# A minibinder against a SpoVT-AbrB domain-containing protein

A loop tyrosine stands out on this target, with both interface helices of the starting binder gathered around it. The target is a SpoVT-AbrB domain-containing protein from a marine sediment metagenome, and the binder has 94 residues. All structures and binding outcomes here are computed, not measured.

Target: MRPQDPDDLNKIATGALRSMELSGYDYPIRKLRRSGDVCCVTLPLQVRGFLELRGGDWLTFGSTRWSGVVAFVKVTADQYECIAADGRKDFRKLARKVQGKKGGVRVSVPPAIREILSAKVGDFLMFGLGPRASMITIAAIKGGGDSAGSRRTG

Starting binder: LLFFDPNFPKNRNSYIIVLMEFVEQVLEQVTQDLKNGKLTEEQANRIINALRKLARVIKALAGPEDEERVRRIKREIRELKELADYVFEERRKQ

Backbone model:
Amino acid sequence: MRPQDPDDLNKIATGALRSMELSGYDYPIRKLRRSGDVCCVTLPLQVRGFLELRGGDWLTFGSTRWSGVVAFVKVTADQYECIAADGRKDFRKLARKVQGKKGGVRVSVPPAIREILSAKVGDFLMFGLGPRASMITIAAIKGGGDSAGSRRTG
Amino acid sequence: LLFFDPNFPKNRNSYIIVLMEFVEQVLEQVTQDLKNGKLTEEQANRIINALRKLARVIKALAGPEDEERVRRIKREIRELKELADYVFEERRKQ
């Protein structure tokens, strides 16, 4: 039996993740959604608890050596102030303040990170509670596209 | 600002690593919630069926270095199904 095409395997995984979403059970997955001019994702309770997130905290995103996988860590507001004072432009582009909303805690995902993930609105982000404390990994799986209803080409 | 995790093996499909870790986390979480009466039978059935599909994806992507982990994941899904069947049969007696 030959290995399946990665696109076919992603379709099977996407179907499974959508079925899990429809179950109403709380998993460490969330859809990437549009919020005005940015794309946002709600942070699962598992991630929020693992990082011990508080209001005013920041997340800083970074690539990993693995294609399509990114990671983020918590940066407290005090740490952000110190690092940002150094004037490092790259840090500010990859740091996002965590926002409290009625439906939970969320964060925008920087454009450069969405490019690494190949993620767009409606895709699922899977959150990995990595073997190291304070680090969360994410990878994207192509989703159902709830906001669009159908795919368009070109 | 780059994150390096030395636990990620070189040249492995990073997708399978994240997917295996996700499935293992869900198995642990669902097993506990099932034991604690926090799942309906419909939820448990959906979860188990979804986990089976994810296990098929993992199996298809796995190399020799993943073989034991894949077997363990499949076994744990089977054990979860057995636990779910027991729990919901006991609920029907009440």

Substitutions always refer to the binder. Each variant is compared with the reference, the best design so far.

## The N-terminal loop and first helix

L2T changes binder Leu2, a loop residue with no stable target contact. In the model it neither helps nor hurts binding. Thr2 also finds no partner, and the starting design remains the reference.

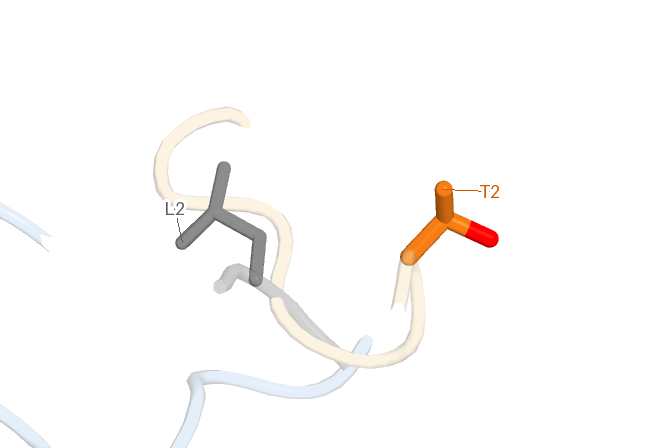
L2T, with no target residue close enough to draw; close-ups show the old side chain in gray, the new in orange and target residues in blue. Throughout, dashed lines are the polar contacts of just the one model drawn; a bond that most other predictions lack is treated as absent in the text.

I17V shortens Ile17, a first-helix residue that also lacks a steady partner. Predicted binding is unaffected. Val17 stays clear of the target, so the missing carbon probably costs little.

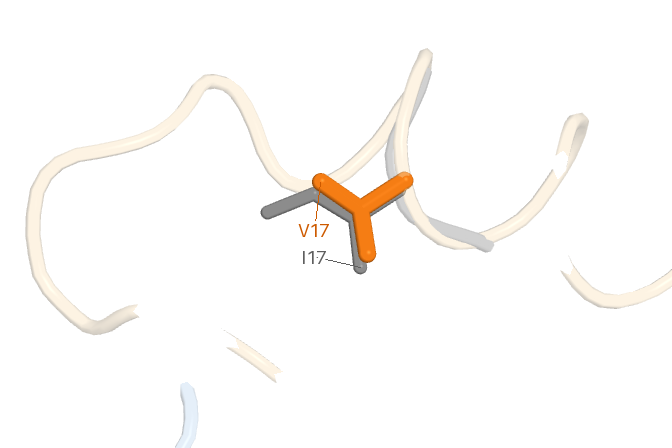
I17V, with no target residue near enough to show.

V26I enlarges first-helix Val26, which rests against target Met20 and Tyr27. Our model suggests that recognition is essentially unchanged. Ile26 keeps Tyr27 and trades Met20 for Pro28, apparently an even exchange of nonpolar contacts.

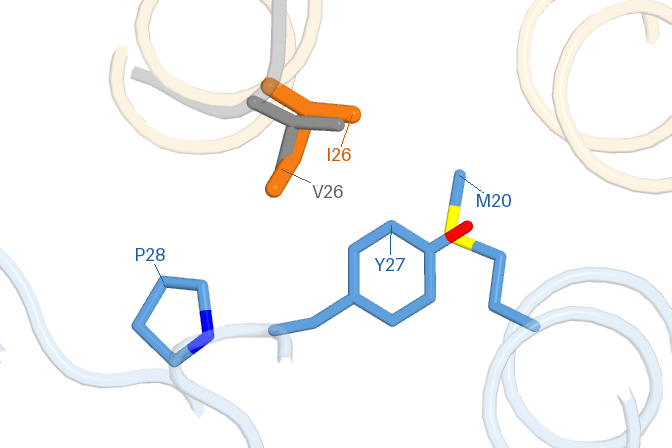
V26I beside target Met20, Tyr27 and Pro28.

## The loop and the flanks of the helices

F3H+Q25N+L39R+R46E alters widely separated sites. Binder Phe3 lies across target Thr60 to Gly62, Ala71 and Phe72, and Gln25 grazes Pro28 and Phe127 to Leu129. Binder Leu39 meets target Tyr25, and Arg46 meets Ser23. Computed binding is far weaker, with no reliable pose. Replacing hydrophobic groups and reversing a charge could both be costly, but the effects cannot be separated.

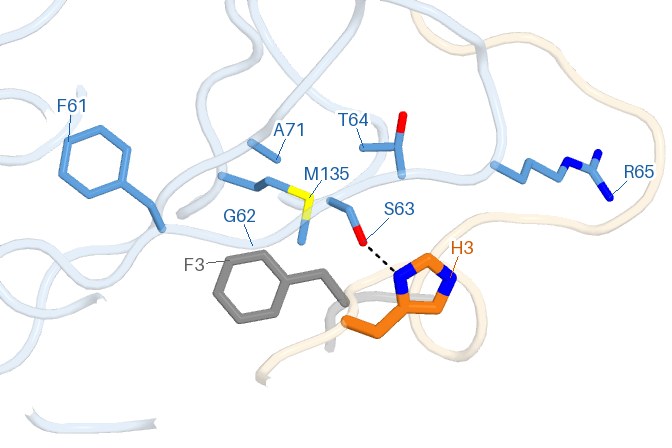
F3H among target residues including Phe61, Gly62 and Ala71.

F3K+F8Y+R12Y+V26F changes Phe3 and Val26 again, along with loop residues Phe8, against target Trp66 and Thr137, and Arg12, which brushes Trp66. The set is predicted to hurt binding badly. The model cannot place this variant confidently, so no contacts point to a cause.

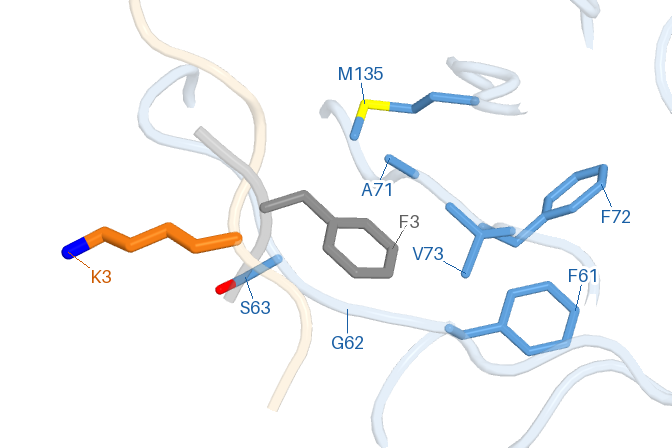
F3K near target Phe61, Gly62, Ala71 and Phe72.

F8Y+P9H+Y15S+D33E replaces binder Phe8 and Pro9, both against target Trp66. In the first helix, Tyr15 hydrogen-bonds to target Asn10 and contacts Ile141, while Asp33 hydrogen-bonds to target Tyr25. Predicted binding is greatly diminished, again without a dependable pose. F8Y appears in both this variant and the previous one, but is never tested alone.

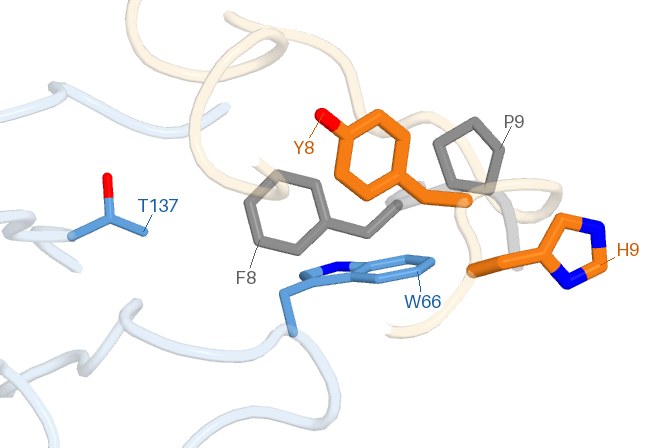
F8Y+P9H laid onto the earlier pose, with target Trp66 and Thr137.

R56M removes the charge of second-helix Arg56, which only skims target Ile12. The model suggests no real effect on recognition. Met56 makes no lasting contact, consistent with a peripheral position.

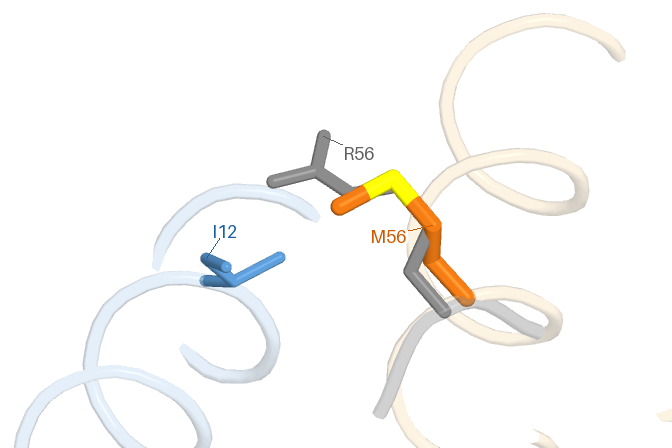
R56M beside target Ile12.

F3Y adds a hydroxyl to binder Phe3, which covers the target strand around Phe61. Computed binding is about the same. Yet Tyr3 holds no steady contact, and binder Phe4 moves from target Arg65 to Gly62. Phe3's packing therefore seems dispensable, a warning against assuming that a residue with many neighbours is an anchor.

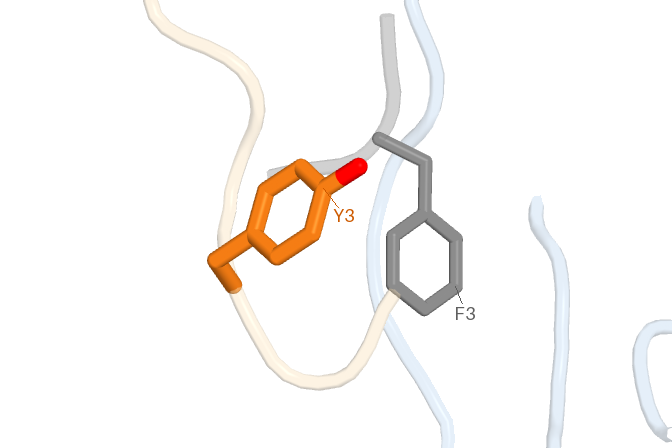
F3Y, with no target residue within drawing distance.

E21D shortens first-helix Glu21, which lightly touches target Gly128 to Gly130 and Thr137. Predicted binding neither gains nor suffers. Asp21 loses those glancing contacts, which probably contributed little. The reference is still the starting design.

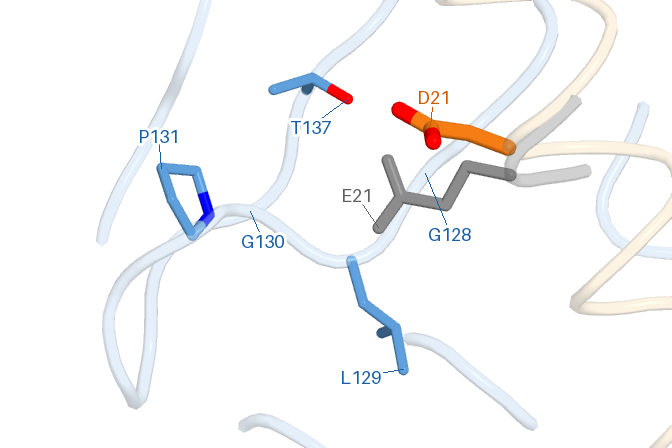
E21D near target Gly128 to Pro131 and Thr137.

## Around target Trp66 and Ser63

S14G removes the side chain of first-helix Ser14, which contacts target Trp66 and hydrogen-bonds to the Ser67 backbone. Predicted binding is enhanced, and this variant becomes the reference. Gly14 only grazes target Trp66 and Val69, but the binder's N-terminus shifts: the Leu2 backbone now hydrogen-bonds to target Ser63, and Phe3 moves to Thr64. Glycine's small size may let the neighbouring loop settle better, outweighing the lost hydrogen bond.

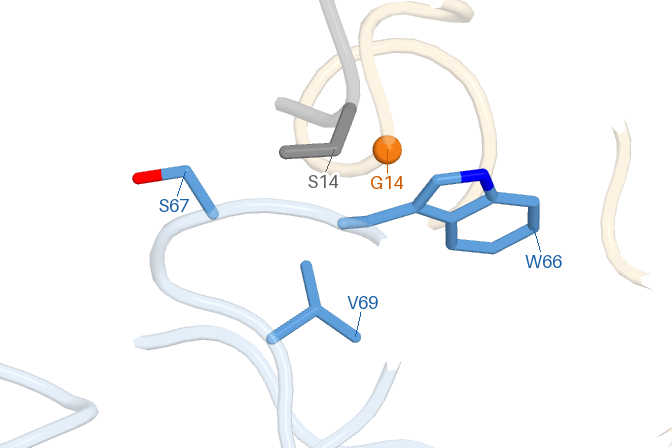
S14G with target Trp66, Ser67 and Val69.

F3M+R12Y+L19Y+I47V is built on this new reference, where binder Phe3 contacts target Thr64 and Arg65, and Arg12 brushes Trp66. First-helix Leu19 meets target Met126, and second-helix Ile47 meets Tyr25 and Tyr27. Our model suggests that the set strongly hinders recognition. Tyr12 packs against target Trp66, and Tyr19 against Ala13, Met126 and Ile141, while Met3 has no stable partner and Val47 keeps only Tyr27. The added rings may crowd the interface, although no single substitution can be blamed.

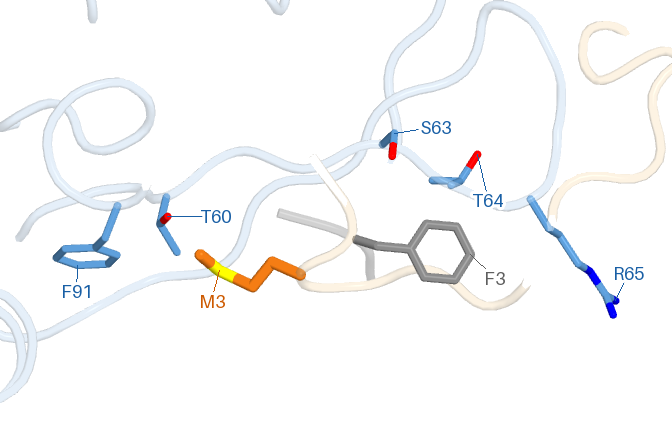
F3M near target Ser63, Thr64 and Arg65.

L2T returns, now with the backbone of binder Leu2 hydrogen-bonded to target Ser63. Computed binding is weaker, so leucine stays. Thr2 only brushes Ser63, and binder Phe3 leaves target Thr64 and Arg65. Threonine has the same backbone groups, so leucine's side chain presumably helps position them. That would explain why the substitution was harmless when this residue had no partner.

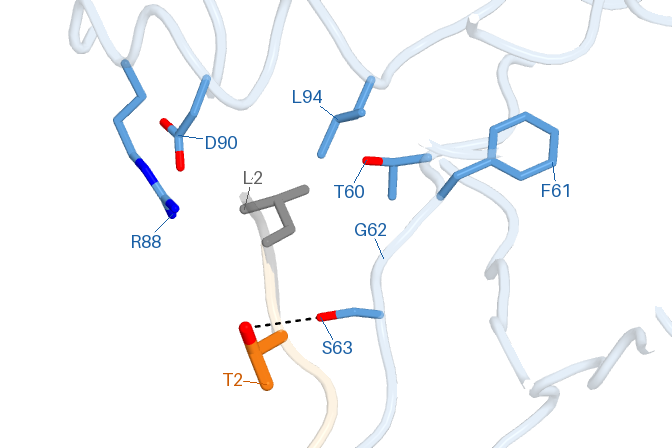
L2T near target Thr60 to Ser63.

## The strands around target Met126

R12K+Y15K+L19M+E21R changes the first helix and the loop before it. In the reference, binder Arg12 grazes target Trp66, Tyr15 contacts Ile141, Leu19 contacts Met126, and Glu21 forms a salt bridge with Arg132. Together the substitutions are predicted to help binding, and all are carried forward.

Lys12 has no steady partner in this pose, and Met19 keeps target Met126. Lys15 lies against target Ala139 and hydrogen-bonds to the Ala140 backbone. Arg21 gives up the salt bridge, runs along target Gly128, Leu129 and Pro131, and hydrogen-bonds to the Leu129 backbone. Binder Gln25 also gains a bond to the target Phe127 backbone. Long side chains donating hydrogen bonds to exposed carbonyls plausibly explain the gain, but the credit belongs to the set.

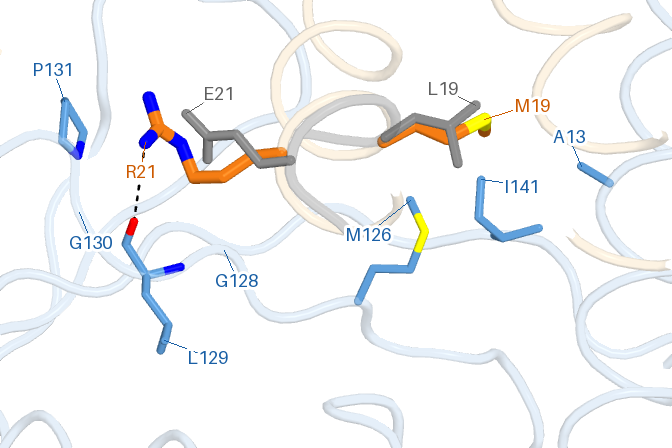
E21R+L19M with target residues including Met126, Gly128, Leu129 and Pro131.

V18Y puts a ring in place of first-helix Val18, which nestles against target Val69, Met126 and Ala139. Predicted binding is sharply diminished, and valine is retained. Tyr18 adds contacts, including hydrogen bonds to the backbone of target Met126, Gly128 and Thr137. However, binder Met19 loses Met126, and Arg21 loses its packing against Gly128 and Leu129. The ring is probably too large and props the helix away from the strands.

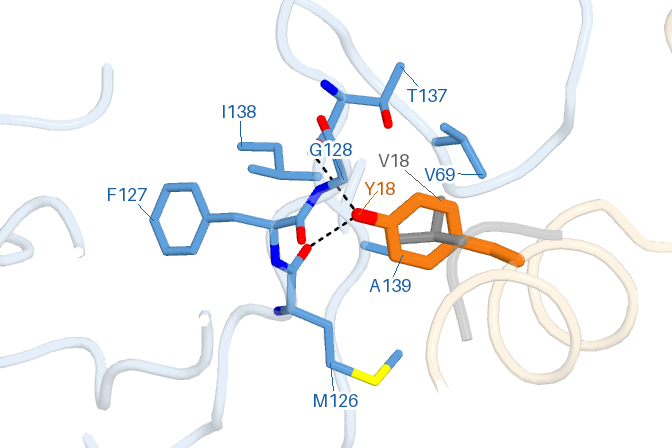
V18Y among target Val69, Met126, Gly128 and Thr137 to Ala139.

## The second helix

I47T introduces a hydroxyl at binder Ile47, which packs against target Tyr25 and Tyr27. Our model suggests that it enhances recognition, and it joins the reference. Thr47 both contacts and hydrogen-bonds to Tyr27, while binder Gln43 gains target Tyr25 and Leu51 gains Met20. A tyrosine offers a polar group as well as a ring, and threonine seems to suit both. Valine, similar in size but unable to form that bond, was tried only alongside other substitutions.

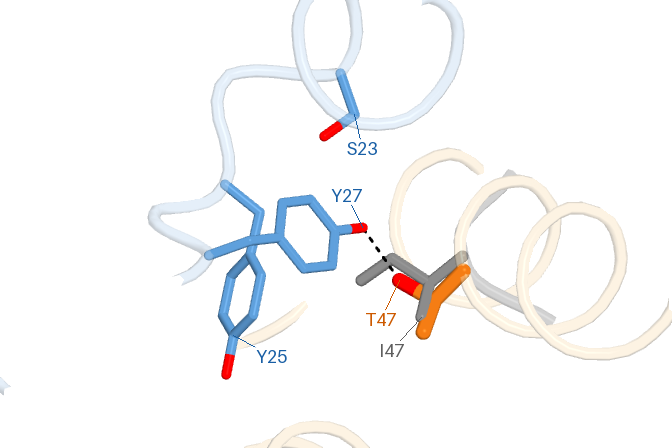
I47T with target Ser23, Tyr25 and Tyr27.

F4W+R46K+V57A+A60R changes loop residue Phe4, which grazes target Ser63 and Ile116, and several second-helix positions. Binder Arg46 hydrogen-bonds to target Ser19 and contacts Ser23, Val57 meets Leu9, Ile12 and Ala13, and Ala60 meets Gln4 and Leu9. Computed binding is weaker, and the reference stands. Lys46 keeps Ser23 but loses the Ser19 bonds, while Trp4, Ala57 and Arg60 make only glancing contacts. A looser fit along the target helix is a likely cause, though no substitution is isolated.

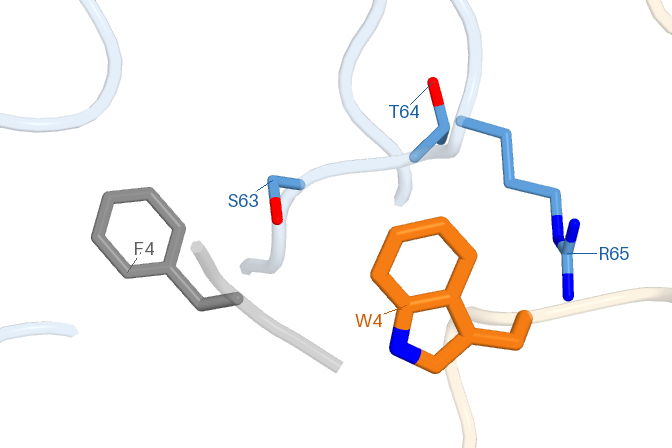
F4W near target Ser63, Thr64 and Arg65.

## The interface as a whole

The best design carries R12K+S14G+Y15K+L19M+E21R+I47T. It is predicted to bind far better than the starting design, with a confidently modelled interface.

Final binder: LLFFDPNFPKNKNGKIIVMMRFVEQVLEQVTQDLKNGKLTEEQANRTINALRKLARVIKALAGPEDEERVRRIKREIRELKELADYVFEERRKQ

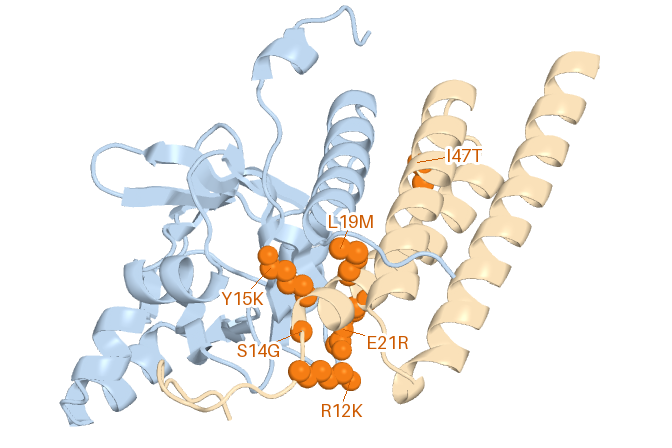
The final complex, with the target in pale blue, the binder in pale orange and side chains that differ from the start as orange spheres.

The predictions favor a nonpolar core made of binder Val18 and Phe22 against target Met126 and its surroundings, with Ala50, Leu54, Val57 and Leu61 along the target helix. Binder Gln29 and Asp33 hydrogen-bond to target Tyr25, and Arg46 to Ser19. Most of these roles rest on modelled contacts, without individual tests.

Single substitutions give firmer guidance. On the binder, the model prefers glycine at 14, a compact hydrophobic residue at 18, threonine at 47 beside target Tyr27, and leucine at 2 once the terminus is docked. Lys15 and Arg21, which reach the target backbone, are favored as part of a set with Lys12 and Met19. Positions 3, 17, 26 and 56 tolerate the single changes tried in the starting design. The predictions argue against a bulky ring at 18, however many contacts it adds, and call for caution when replacing several established packing residues at once.